# Minibinder design review: small ribosomal subunit protein cS23

The target was small ribosomal subunit protein cS23 from Mesostigma viride.

Target sequence: MNIFIKQNSSTVKRRYPLQKFVLKFLWLEKNLAVTVDQVTNRGNSPITEYFFWPRKDAWEELKDALANKPWISYDESIALLNQTTDVINYWQEDEKKPSLSEAQAKFPNCIFTDKFANCLYEN

Starting binder: EEEEEEEEEEEEELQEYIVEILMIRLLNAALALRMNSRPLEEIREEIEYLRKAINKLLGSGYSKKSKRDLRRLRRALNKVSAVFKRKYRRELNQ

The predicted pose of the binder on its target:
């Protein structure tokens, strides 16, 4: 007879806080695009489309998209939006855009890519 | 001569901007397929719009750089279209 005992994840040693959500940016010369994924056990799952900056107000569109997700708290939304603001400012501050590696170093909790083909083939 | 150079530079920046918008729209069409966030008919219309826009710009006076990027985008669009057709075929068989 086999008895399976499920351990509560609270007894497993966790080294880092788990992110529930991750911001992803498409880092282009003339546009920045932003989306949010939900972090799951099986990988990240997209919960919004990509919103463009500066032709459209990506910050406002992201705000509206997050407000429509009842499982996302106000504090979580504000944190995501504040970080989006910081990334937008970093992207547009200078004529020459920072490199992907510089952006990733400055915002380690975000994902950056400049190759939309990689985004198309994820999963 | 200086005015002509500045005008050509502004045209190329606009071309790059437009190509990037098309890239992002194609990415969103692919996401809509994956997320099931839009009716398939709307996604089909977006794909066809993007195909027509890309082909029109490839026949225009756009720069060599912009046309290279547009050809890469067309290849990506063909892959998205293939995913769409497979998904559409499955729904017809339901």
């Amino acid at each position: 007879m086999n008895i399976f005992i499920k351990q509560n994840s609270s007894t497993v040693k966790r080294r880092y806080p788990l992110q529930k959500f991750v911001l992803k940016f498409l880092w282009l010369e003339k546009n920045l695009a932003v989306t949010v994924d939900q972090v799951t056990n099986r990988g990240n799952s997209p919960i919004t489309e990509y919103f463009f900056w500066p032709r459209k107000d990506a910050w406002e569109e992201l705000k509206d998209a997050l407000a429509n997700k009842p499982w996302i708290s106000y504090d979580e939304s504000i944190a995501l939006l504040n970080q989006t603001t910081d990334v937008i400012n970093y992207w547009q501050e200078d004529e020459k855009k920072p490199s992907l590696s510089e952006a990733q170093a400055k915002f380690p909790n975000c994902i950056f890519t400049d190759k939309f083909a990689n985004c198309l083939y994820e999963n | 001569e200086e005015e002509e150079e500045e005008e050509e530079e502004e045209e190329e920046e606009l071309q790059e901007y437009i190509v990037e918008i098309l890239m992002i729209r194609l990415l969103n069409a692919a996401l809509a397929l994956r997320m099931n966030s839009r009716p398939l008919e709307e996604i089909r219309e977006e794909i066809e719009y993007l195909r027509k826009a890309i082909n029109k710009l490839l026949g225009s006076g756009y720069s060599k750089k912009s046309k290279r990027d547009l050809r890469r985008l067309r290849r990506a669009l063909n892959k998205v279209s293939a995913v769409f057709k497979r998904k559409y075929r499955r729904e017809l068989n339901q």

All structures and outcomes were computed rather than measured, with effects judged by comparing predicted interfaces.

## I24F

Ile24, in binder helix 1, rested against target Leu28, Ala33 and Phe52. Following I24F, the complex was predicted to be less stable, and the starting design remained the running best. Phe24 kept target Phe52 but exchanged Leu28 and Ala33 for Asn31, while earlier helix turns lost contacts with target Lys30. The ring was probably too bulky for this hydrophobic patch.

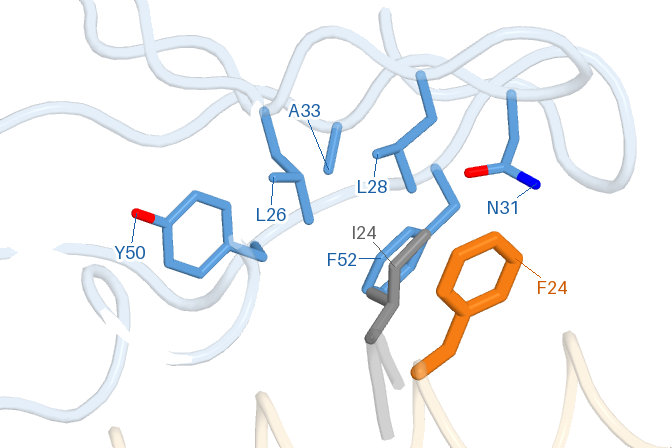
I24F near target Leu28, Asn31, Ala33 and Phe52, with the old side chain gray, the new one orange and target residues blue. These views use one predicted model apiece and draw its polar contacts as dashes; only those that persist from model to model count as bonds in the text.

## L27I+A76L+K79R

Binder Leu27 in helix 1 touched target Tyr50 and Cys119. In helix 3, Ala76 touched target Phe116 and Lys79 hydrogen-bonded to target Tyr121. This variant showed enhanced predicted binding and became the running best. Ile27 met target Leu26 and Tyr50, Leu76 reached target Cys119, and Arg79 had no lasting partner. Better hydrophobic packing may have outweighed the lost hydrogen bond, although no replacement was isolated.

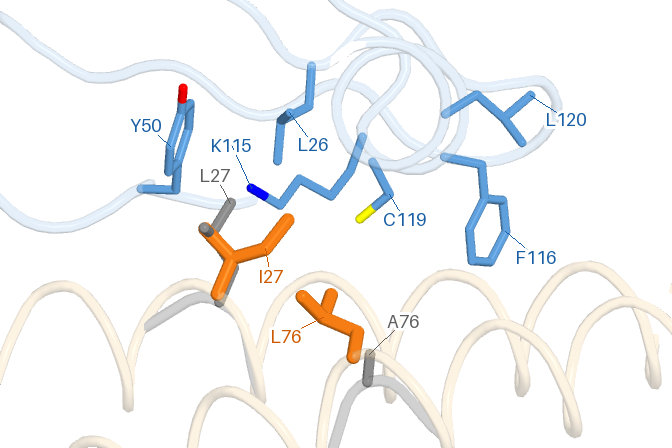
L27I+A76L with target Leu26, Tyr50, Phe116 and Cys119.

## E16M+M23L

In binder helix 1, Glu16 lay against target Glu29 and Lys30, and Met23 against target Leu28, Lys115 and Phe116. For this variant, predicted binding strength grew slightly, and both replacements were kept. Met16 retained the same neighbours, while Leu23 lost only target Leu28. Removing a negative charge beside target Glu29 may have helped, but its share is unknown.

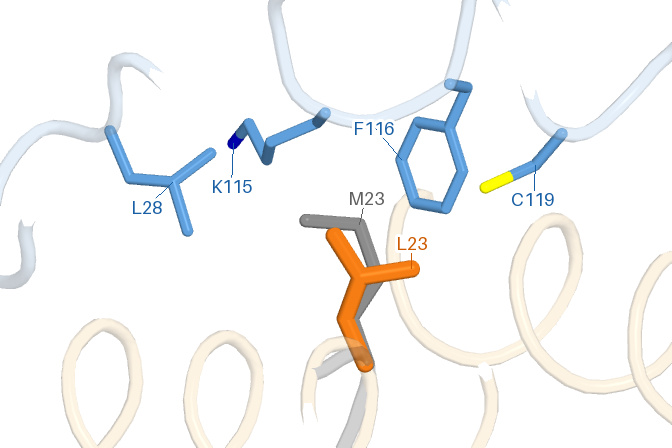
M23L with target Leu28, Lys115 and Phe116.

## L76I

Binder Leu76 touched target Cys119. The verdict on L76I was slightly improved predicted binding, and it was carried forward. Ile76 contacted target Phe116 and Tyr121 instead, while binder Leu26 reached target Tyr121 and binder Val83 reached target Asn123. Branching nearer the backbone may have suited this aromatic surface better than leucine's shape did.

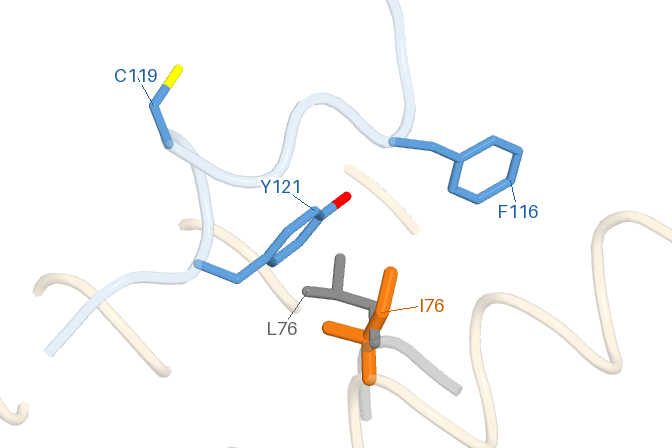
L76I with target Phe116, Cys119 and Tyr121.

## Y17F

Tyr17 in binder helix 1 touched target Lys30 and Asn31 and hydrogen-bonded to Arg55. The variant's modelled interaction roughly kept the strength of the running best, which stayed in place. Phe17 lay against the same target residues without that bond, suggesting that the hydroxyl was dispensable.

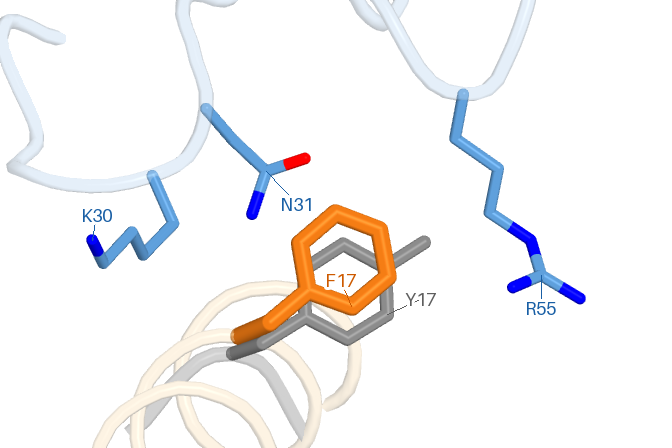
Y17F with target Lys30, Asn31 and Arg55.

## I76F

Binder Ile76 sat against target Phe116 and Tyr121. Following I76F, the predicted complex was about equally stable, so isoleucine stayed. Phe76 held target Tyr121 but not Phe116, and binder Leu26 and Ile27 lost that tyrosine. New contacts, including binder Leu31 with target Leu120, may have compensated.

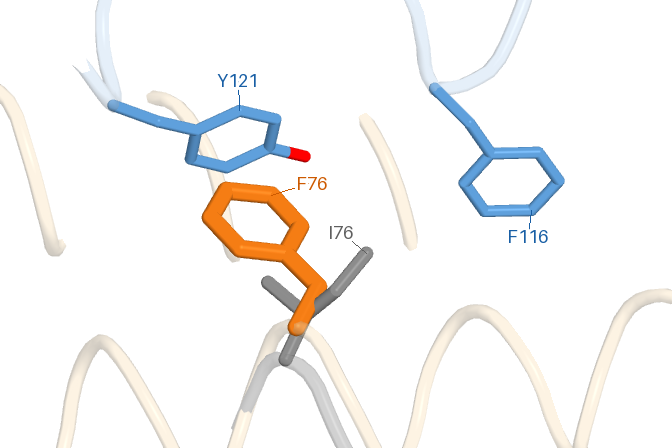
I76F with target Phe116 and Tyr121.

## E13Q+M16T+Y17F

Along binder helix 1, Glu13 formed a salt bridge with target Lys30, Met16 touched target Glu29 and Lys30, and Tyr17 hydrogen-bonded to target Arg55. Predicted target binding was slightly enhanced, making this variant the running best. Gln13 and Thr16 kept their neighbours, without the salt bridge. The Phe17 backbone hydrogen-bonded to target Asn31, and binder Arg25 reached target Phe52. The helix may have seated a little better, though no single replacement can be credited.

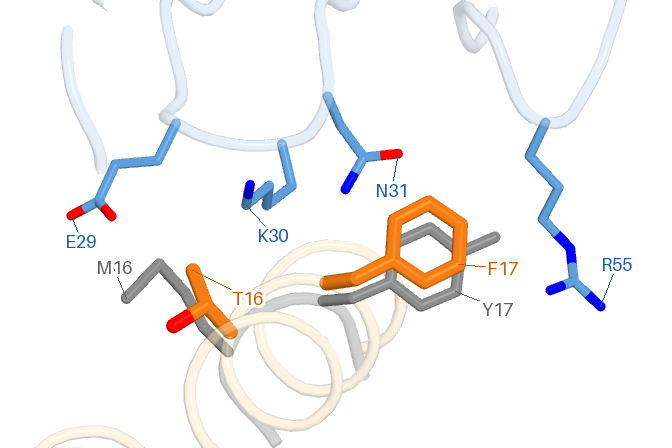
M16T+Y17F with target Glu29, Lys30, Asn31 and Arg55.

## N36K+E45R+E91Y

Binder Asn36 in a loop, Glu45 in helix 2 and Glu91 in helix 3 had no persistent target contacts. For this variant, predicted binding strength held about level, and it was not adopted. The new side chains also stayed off the target, probably explaining why the charge changes mattered little.

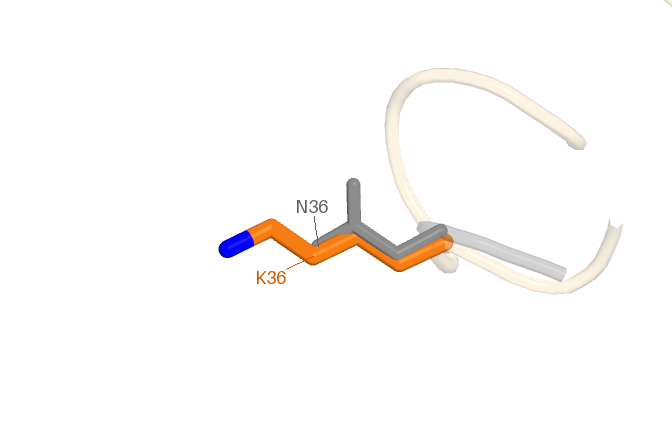
N36K, with no target residue near enough to draw.

## F17L+E20F+L23D

Binder Phe17 touched target Lys30, Asn31 and Arg55, and binder Leu23 touched target Lys115 and Phe116. Between them, Glu20 hydrogen-bonded to the backbone of target Glu29, Lys30 and Asn31, and to the Asn31 side chain. The verdict was greatly reduced predicted binding, and the variant was dropped. Its placement was too uncertain to assign contacts. Phenylalanine cannot reproduce the glutamate's hydrogen bonds, and aspartate is costly to bury against a ring, but any of the replacements could have contributed.

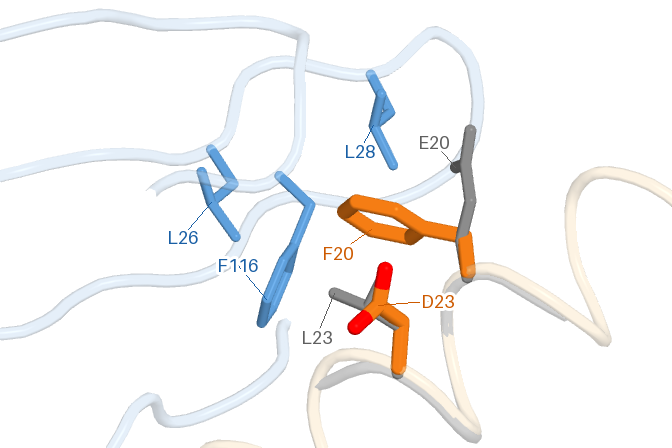
E20F+L23D near target Leu26, Leu28 and Phe116, with the old binder superimposed on the new pose.

## T16E+L23I+I27A

On the binder, Thr16 touched target Glu29 and Lys30, Leu23 target Lys115 and Phe116, and Ile27 target Tyr50, Leu120 and Tyr121. The modelled interaction lost a little strength against the running best, which was retained. Ile23 kept the same partners, but Ala27 reached only target Tyr50 and Glu16 only target Glu29. Reduced hydrophobic coverage and neighbouring negative charges were both plausible causes.

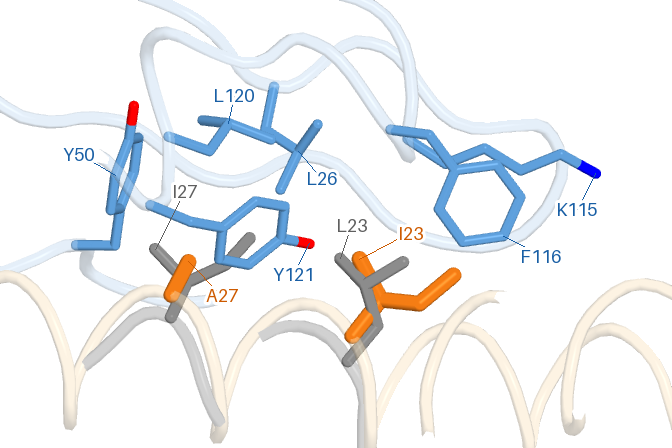
L23I+I27A with target Tyr50, Lys115, Phe116, Leu120 and Tyr121.

## R72E

Arg72 in binder helix 3 leaned on target Phe116. Following R72E, the predicted complex was about as stable, and arginine stayed. Glu72 still touched target Phe116 and approached the like-charged Glu122. The contact with the ring probably depended more on side-chain carbons than on charge.

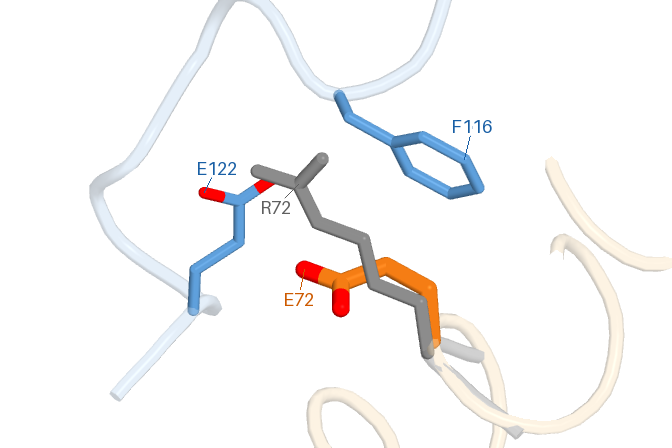
R72E with target Phe116 and Glu122.

## Q13E

Binder Gln13 touched target Lys30. Predicted binding was essentially preserved in this variant, leaving the running best in place. Glu13 restored the salt bridge to target Lys30 but lay near target Glu95, so attraction and repulsion may have cancelled.

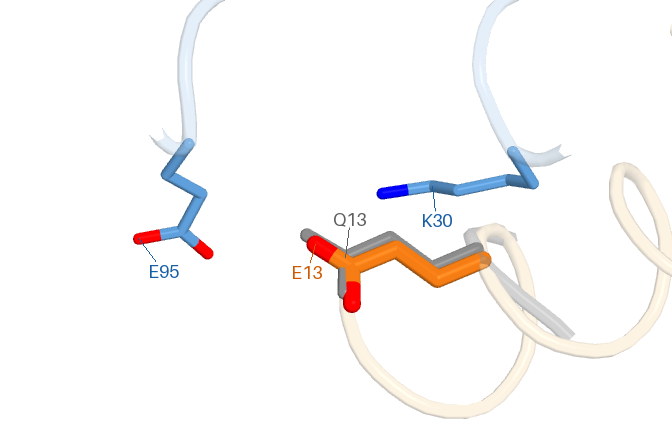
Q13E with target Lys30 and Glu95.

## G61N+R72E

Gly61, in a binder loop, had no regular target partner, while binder Arg72 touched target Phe116. For this variant, predicted binding strength persisted, and neither replacement was kept. Asn61 stayed clear of the interface and Glu72 retained target Phe116, again suggesting tolerance of either charge.

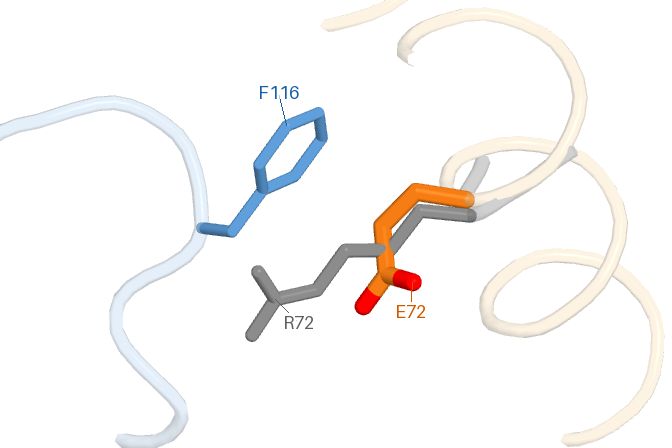
R72E with target Phe116.

## N28F+V83N

Asn28 in binder helix 1 hydrogen-bonded to the backbone of target Tyr50, and Val83 in helix 3 touched target Asn123. The verdict was sharply reduced predicted binding, so the variant was discarded. Phe28 lost the bond and lay against target Phe52, Asn83 only grazed target Asn123, and binder Phe17 lost target Asn31. A large ring in place of a small polar anchor may have displaced the helix, although V83N could have contributed.

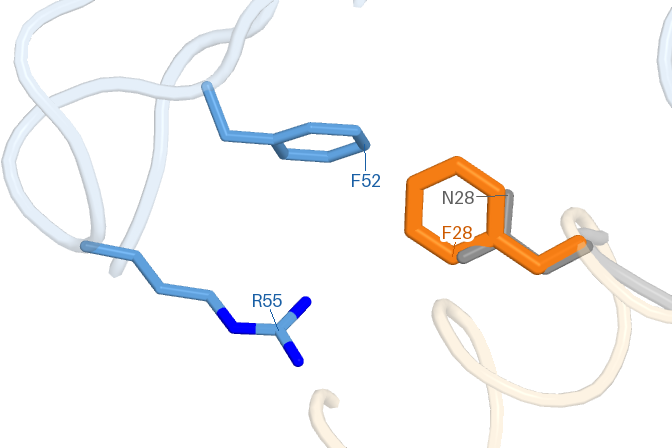
N28F near target Phe52 and Arg55, with the old binder superimposed on the new pose.

## Q13K+K65A

Binder Gln13 touched target Lys30, and Lys65 in binder helix 3 formed a salt bridge with target Glu29. The predicted interaction weakened slightly against the running best, and the variant was set aside. Lys13 put a positive charge beside target Lys30, while Ala65 lost the bridge. Either could explain the decline, as could binder Leu23 and Leu73 parting from target Phe116.

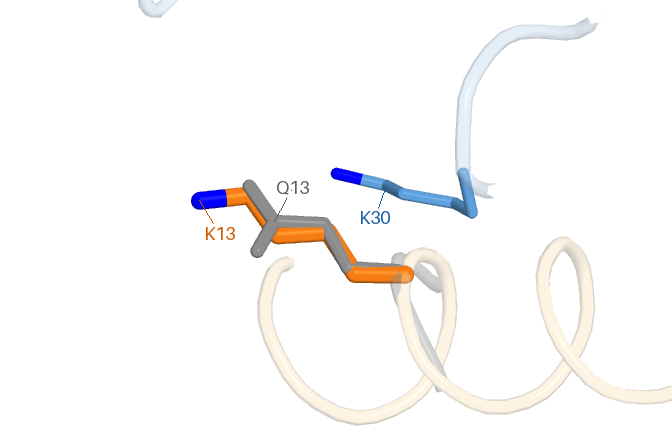
Q13K with target Lys30.

## N28Y+L73V

Binder Asn28 hydrogen-bonded to the target Tyr50 backbone, and Leu73 in binder helix 3 contacted target Phe116. Following N28Y+L73V, the predicted complex was far less stable, and neither replacement was kept. Tyr28 still bonded to that backbone and met target Phe52, but Val73 scarcely reached target Phe116, and binder Phe17 lost target Asn31 and Arg55. Since the bond survived, bulk at position 28 better explained both aromatic variants, though each carried a second replacement.

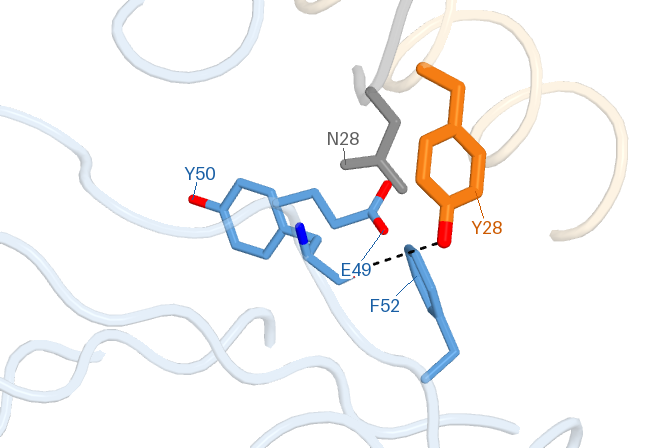
N28Y with target Glu49, Tyr50 and Phe52.

## E13Q+E16T+Y17F+M23L+L27I+A76I+K79R

The best design overall carried these replacements relative to the start. Its interface was confidently modelled, and its predicted binding was far better than the starting binder's.

Final binder: EEEEEEEEEEEEQLQTFIVEILLIRLINAALALRMNSRPLEEIREEIEYLRKAINKLLGSGYSKKSKRDLRRLRRILNRVSAVFKRKYRRELNQ

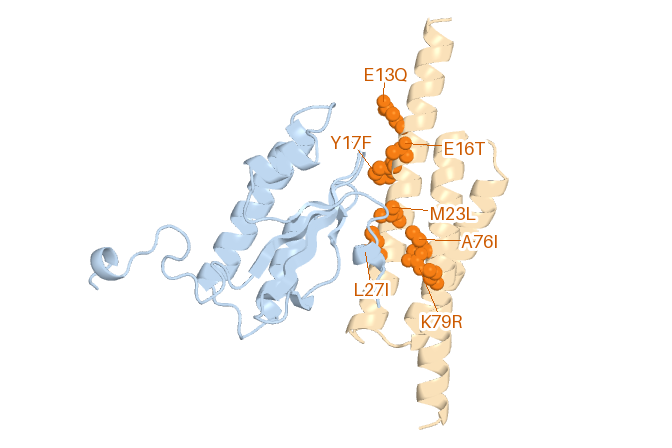
The final complex, with the target pale blue, the binder pale orange and side chains differing from the start as orange spheres.

## What the predictions favored

Binder helix 1 carried most of the interface. The favored design kept Glu20 bonded to the target's Glu29–Asn31 loop and a compact Asn28 at the target Tyr50 backbone. Around these sat an aromatic residue at binder position 17 and aliphatic residues at 21, 23, 24 and 27, together covering target Leu28, Tyr50, Phe52, Arg55 and Phe116. Binder Leu31 and Met35 covered the area around target Pro46 but were never varied.

On binder helix 3, the predictions favored a hydrophobic residue at 76 that reached target Tyr121, with isoleucine and phenylalanine about equal. Binder Leu73 against target Phe116 and binder Lys65 opposite target Glu29 appeared worth keeping, though neither was tested alone. Binder position 72 accepted arginine or glutamate, and 13 glutamine or glutamate.

The predictions argued against phenylalanine at binder position 24. Combined replacements also warned against rings at 20 or 28 and aspartate at 23, and more mildly against alanine at 27 and like charges facing target Glu29 or Lys30. Changes away from the interface brought no predicted gain.